Client: The site mixes greasy side chains with polar amides and charged groups, spread over helices, strands and loops. How should a nanobody cover such a surface? The target is an ABM domain-containing protein from Lactobacillales.

Target sequence: MKVINASFFIKGDQRDNFLSDTKELISETRKEDGCLAYNLYESLEERNTFIMVEIWKDQFAIDTHNQNPLLQNFVSKIADYSLKAPDLKISELGE

Starting nanobody: EVQLVESGGGLVQPGGSLRLSCAASGFDLEFSLMSWVRQAPGKGLEWIGRINIFGYTKYNPSLKSLVTISRDNSKNTLYLQMNSLRAEDTATYYCAKGNPGDIGPPNRLDPYDYWGQGTTVTVSS

Consultant: It has to bury nonpolar surface without stranding polar groups away from water. Every structure and binding outcome here is computed, not measured. Numbering runs sequentially along each chain, not by an antibody scheme.

Client: Trial 1 is I53→V in CDR2, where isoleucine rests on target V75 and I78. Is it expected to enhance or reduce affinity?

Consultant: It is expected to enhance it, and the variant becomes the working design. Valine keeps only I78, while binder F54 gains target F8 and V75, and binder Y56 loses its packing and backbone hydrogen bond with target L88. The smaller side chain may let the neighbouring ring settle in.

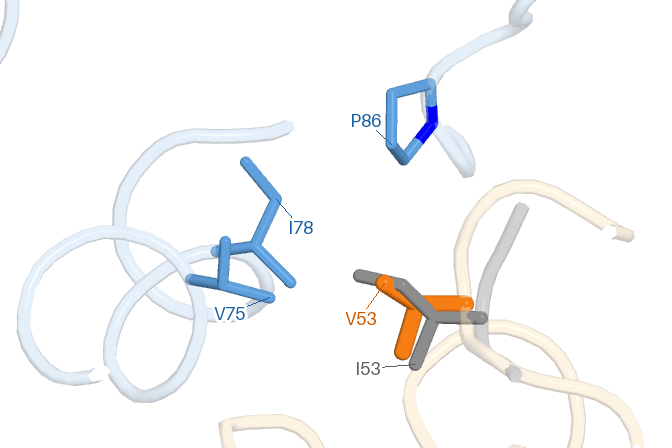
I53→V beside target V75, I78 and P86, with the old side chain gray, the new one orange and target residues blue. In every panel, a dashed line is a polar contact in that particular model; some don't hold up in repeat predictions, and the text doesn't count them.

Client: Trial 2 changes CDR3 P100, which lies against target S76. Gain, loss or no change from P100→Q?

Consultant: A large predicted loss, with no reliable bound arrangement. Proline's compact, rigid ring may hold the loop in shape.

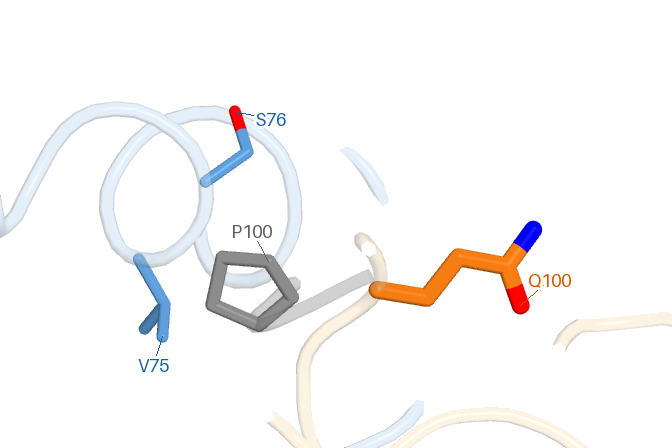
P100→Q overlaid on the earlier design's pose, near target V75 and S76.

Client: Trial 3 is F54→M, replacing the CDR2 ring that meets target F8, V75, P86 and L88. How is the bound state affected?

Consultant: It is predicted to be greatly destabilised, and the binder cannot be placed with confidence. Methionine is also hydrophobic, so this patch probably needs the ring's flat shape too.

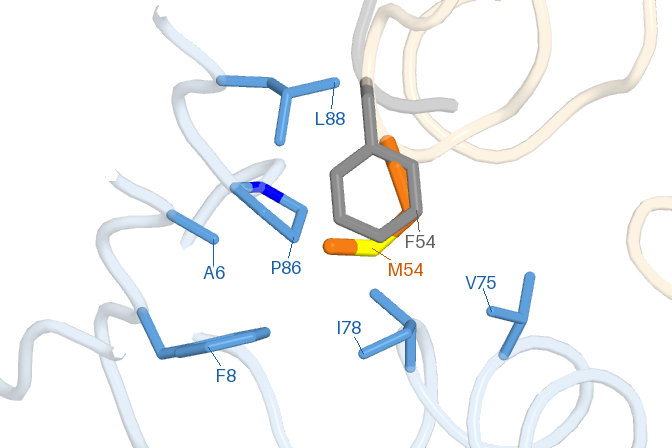
F54→M among target A6, F8, V75, I78, P86 and L88.

Client: Trial 4 is T57→I/K58→Y in CDR2. Neither old residue steadily touches the target now, though K58 pairs with target D63 in the starting design. Does association weaken or strengthen?

Consultant: It strengthens in the prediction, and both swaps carry forward. Y58 hydrogen-bonds to D63, which binder P105 also reaches, while I57 has no lasting contact. Binder F31 and P100 let go of target I78 and S76, respectively. The hydrogen bond may help, but neither swap is tested alone.

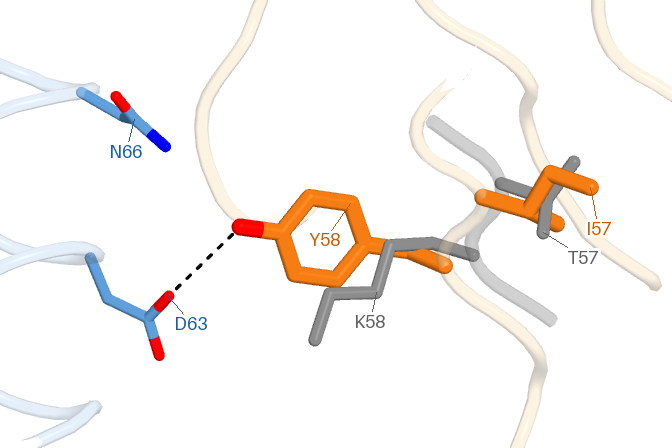
T57→I/K58→Y with target D63 and N66.

Client: Trial 5 is F31→Y/V53→L. F31 in CDR1 covers target A79, S82, K84 and A85, while V53 grazes V75, I78, A85 and P86. Should we expect higher or lower affinity?

Consultant: Much lower affinity is expected, with no dependable pose to inspect. Leucine may crowd the site or the hydroxyl may fit poorly; this pair cannot separate them.

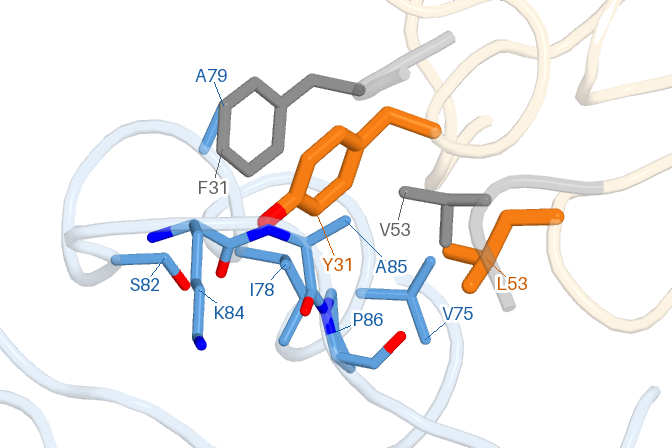
F31→Y/V53→L near target V75, I78, A79, S82 and A85.

Client: Trial 6 is G104→Y/P105→F in CDR3. Glycine skims target N66, Q67 and Q72, and proline contacts D63 and Q67. Gain, loss or no change?

Consultant: A large computed loss. Y104 lies against D63, N66 and Q67, and F105 keeps Q67, but binder Y58 loses its hydrogen bond to D63. Two bulky rings may distort a turn suited to glycine and proline.

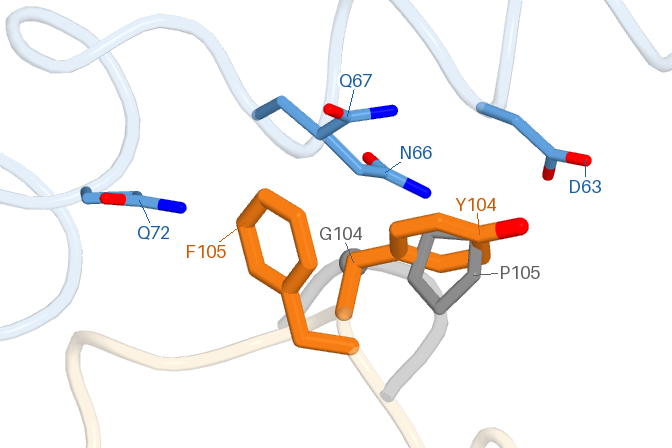
G104→Y/P105→F with target D63, N66, Q67 and Q72.

Client: Trial 7 is E30→L/N52→D. E30 in CDR1 touches target A85 and hydrogen-bonds to its backbone; N52 in CDR2 has no consistent target partner. What happens to the bound state?

Consultant: It is predicted to be stabilised, so both swaps join the working design. L30 keeps A85 without the hydrogen bond, and D52 remains unengaged. Binder F31 regains target I78 and P100 regains S76, while binder I103 leaves target V75 and P105 leaves D63. The loops may seat better, through either swap or both.

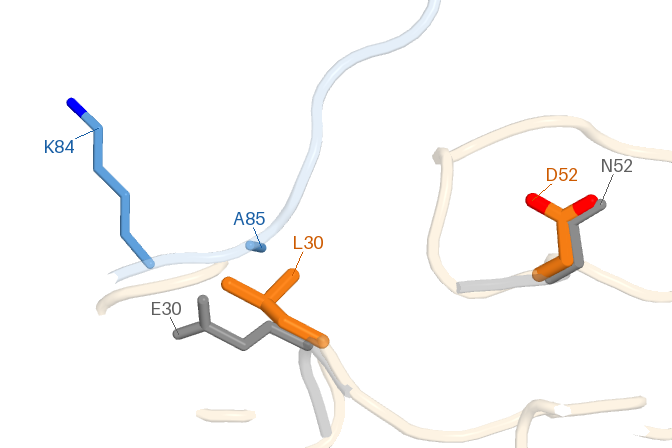
E30→L/N52→D with target K84 and A85.

Client: Trial 8 is Y58→K/Y112→D. Y58 hydrogen-bonds to target D63, and Y112 in CDR3 makes no stable target contact. Does this weaken or strengthen association?

Consultant: It weakens the modelled association. Neither new residue holds the target, although binder I103 recovers target V75. Losing the hydrogen bond is a plausible cause, as lysine forms no steady salt bridge in its place, but D112 may contribute.

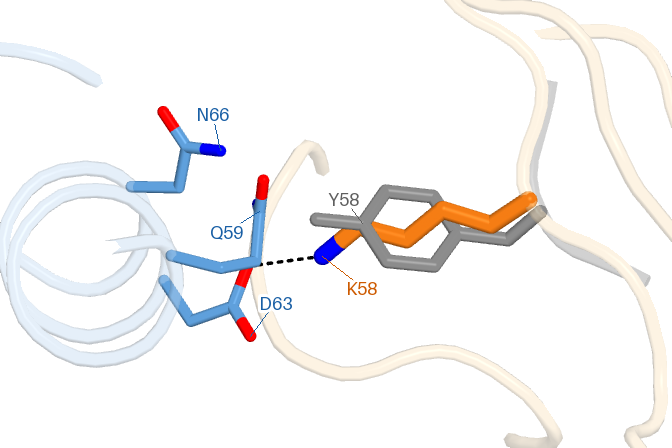
Y58→K near target Q59, D63 and N66.

Client: Trial 9 is F31→L/G101→I. F31 spans target I78, A79, S82, K84 and A85; G101 in CDR3 brushes Q72, V75 and S76. Is the pair expected to enhance or reduce affinity?

Consultant: It is expected to reduce it sharply, leaving no trustworthy pose. Leucine may cover too little surface, or isoleucine may not fit where glycine does.

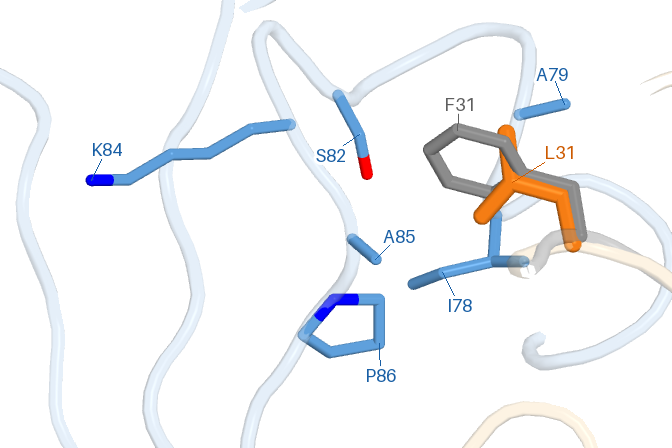
F31→L overlaid on the earlier design's pose, near target I78, A79, S82, K84 and A85.

Client: Trial 10 changes CDR2 Y56, which leans on target I90. Gain, loss or no change from Y56→V?

Consultant: A predicted gain, and the working design takes it. Valine only brushes target L88, so the contacts do not explain the improvement.

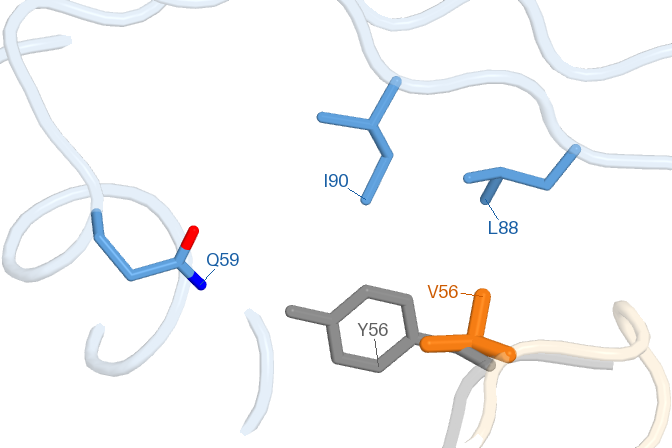
Y56→V with target Q59, L88 and I90.

Client: Trial 11 is I103→Q in CDR3, where isoleucine sits against target N66 and L71. How would you characterise the impact on the bound state?

Consultant: It is strongly destabilised in the model. Glutamine keeps N66 but loses L71, and binder P105 comes off target Q67. A polar amide is probably a poor partner for that leucine.

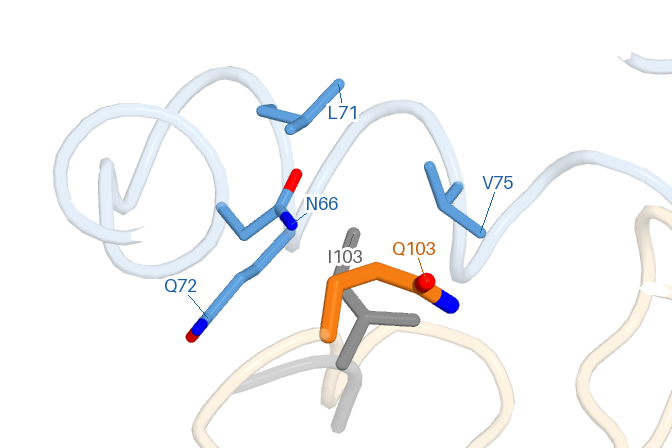
I103→Q beside target N66, L71, Q72 and V75.

Client: Trial 12 is P100→L/I103→N, replacing the proline on target S76 and the isoleucine on N66 and L71. Weaker or stronger association?

Consultant: Far weaker, by prediction, and no convincing pose emerges. Lost loop rigidity and lost nonpolar contact could both matter, in line with the single swaps at these positions.

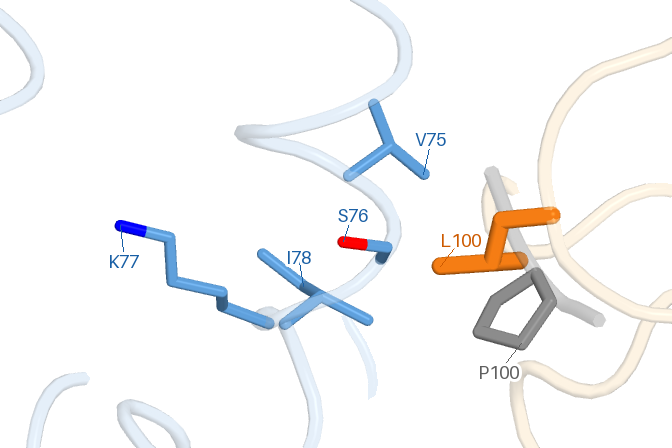
P100→L overlaid on the earlier design's pose, near target V75, S76, K77 and I78.

Client: Trial 13 is F54→I/Y58→Q. F54 contacts target F8, V75, P86 and L88, while Y58 now only skims Q59, D63 and N66. Is affinity expected to rise or fall?

Consultant: It is expected to fall steeply, with the binder's placement uncertain. Removing the F54 ring is a likely cause, given the methionine result, though Q58 may add to it.

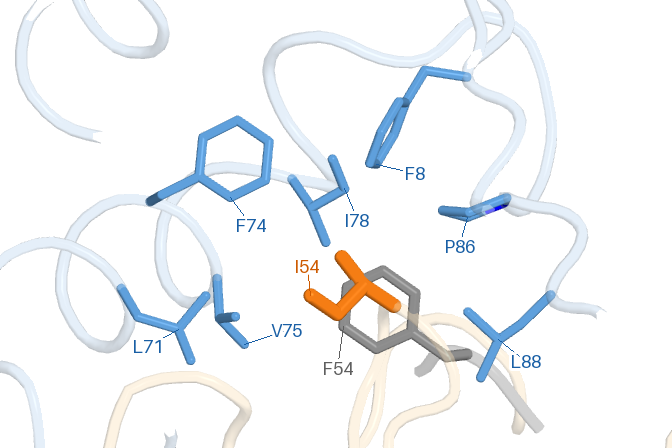
F54→I among target F8, L71, F74, V75, I78, P86 and L88.

Client: Trial 14 is I103→G/P105→F. Isoleucine meets target N66 and L71, and proline meets Q67. Gain, loss or no change?

Consultant: A large predicted loss. G103 has only glancing contact with target N66 and Q72, while F105 retains Q67. Uncovering L71 probably hurts again, but the added ring may also.

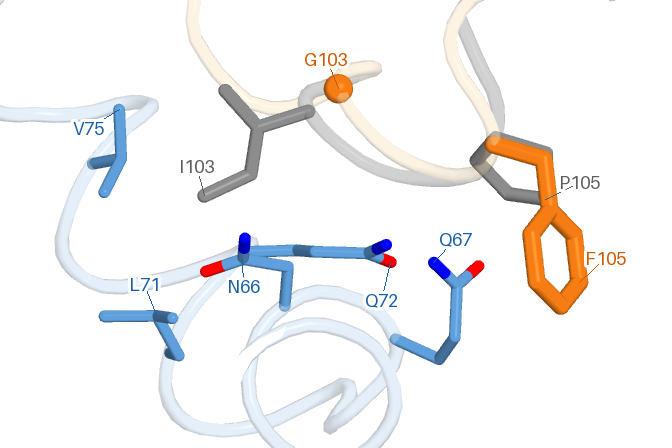
I103→G/P105→F with target N66, Q67, L71, Q72 and V75.

Client: Trial 15 is F31→Y/P105→L. F31 lies across target I78, A79, S82, K84 and A85, with P105 on Q67. How does the bound state respond?

Consultant: Its predicted stability is about the same, so the working design stays. Y31 keeps A79, S82 and A85 and hydrogen-bonds to the A85 backbone, perhaps offsetting the loss of I78 and K84. L105 keeps Q67. This tolerance points suspicion toward V53→L in trial 5.

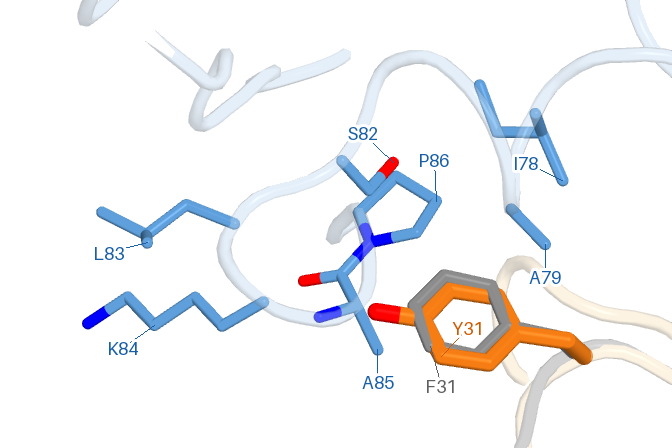
F31→Y near target I78, A79, S82, K84 and A85.

Client: Trial 16 is F54→I/V56→I. F54 nestles among target F8, V75, P86 and L88, and V56 grazes L88. Does association weaken or strengthen?

Consultant: It is predicted to weaken greatly, and the binder shifts. I54 meets target V75, I78 and P86, and I56 reaches N66 and L71. Binder D52 gains target V75, and Y58 contacts N66 and hydrogen-bonds to its backbone. Binder F31, P100 and I103 lose target I78, S76 and N66, respectively. The new contacts apparently cannot replace these and the ring's fit against F8 and L88.

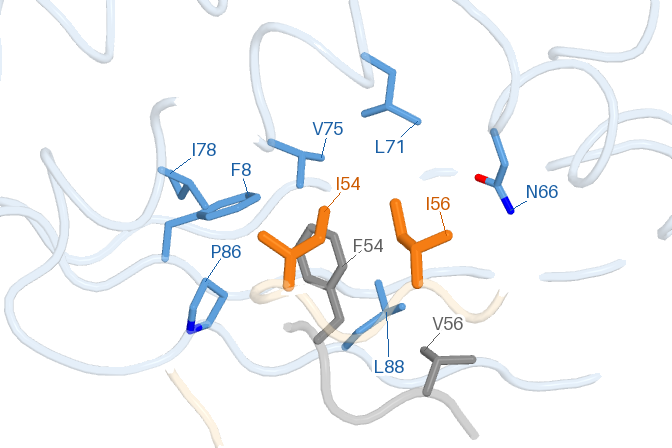
F54→I/V56→I with target F8, N66, L71, V75, I78, P86 and L88.

Client: Which design comes out best overall?

Consultant: The working design from trial 10, carrying E30→L/N52→D/I53→V/Y56→V/T57→I/K58→Y. It is predicted to bind far better than the start, with a confidently modelled interface.

Its sequence: EVQLVESGGGLVQPGGSLRLSCAASGFDLLFSLMSWVRQAPGKGLEWIGRIDVFGVIYYNPSLKSLVTISRDNSKNTLYLQMNSLRAEDTATYYCAKGNPGDIGPPNRLDPYDYWGQGTTVTVSS

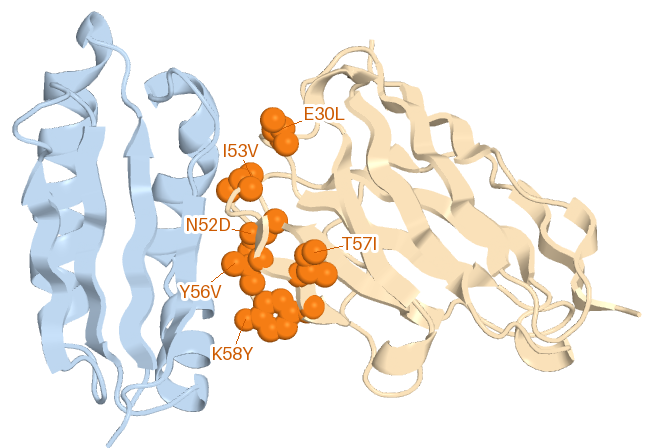
The whole final complex, with the target pale blue, the binder pale orange and side chains that differ from the start as orange spheres.

Client: What does this target want from a binder?

Consultant: The predictions favor closely fitted nonpolar side chains. The clearest cases are binder F54, an aromatic ring against target F8, V75, P86 and L88; I103, a branched hydrocarbon against N66 and L71; and P100, a rigid residue against S76. Binder position 31 seems to suit an aromatic ring along the target stretch from I78 to A85. Around these, binder L30 meets target A85 and P105 meets Q67.

They also favor compact valines at binder positions 53 and 56 and, less certainly, tyrosine at 58. They argue against removing the ring at 54, replacing proline at 100, or making 103 polar or tiny. Bulk at 101 and 104 and phenylalanine at 105 also look risky, though that evidence comes only from paired swaps.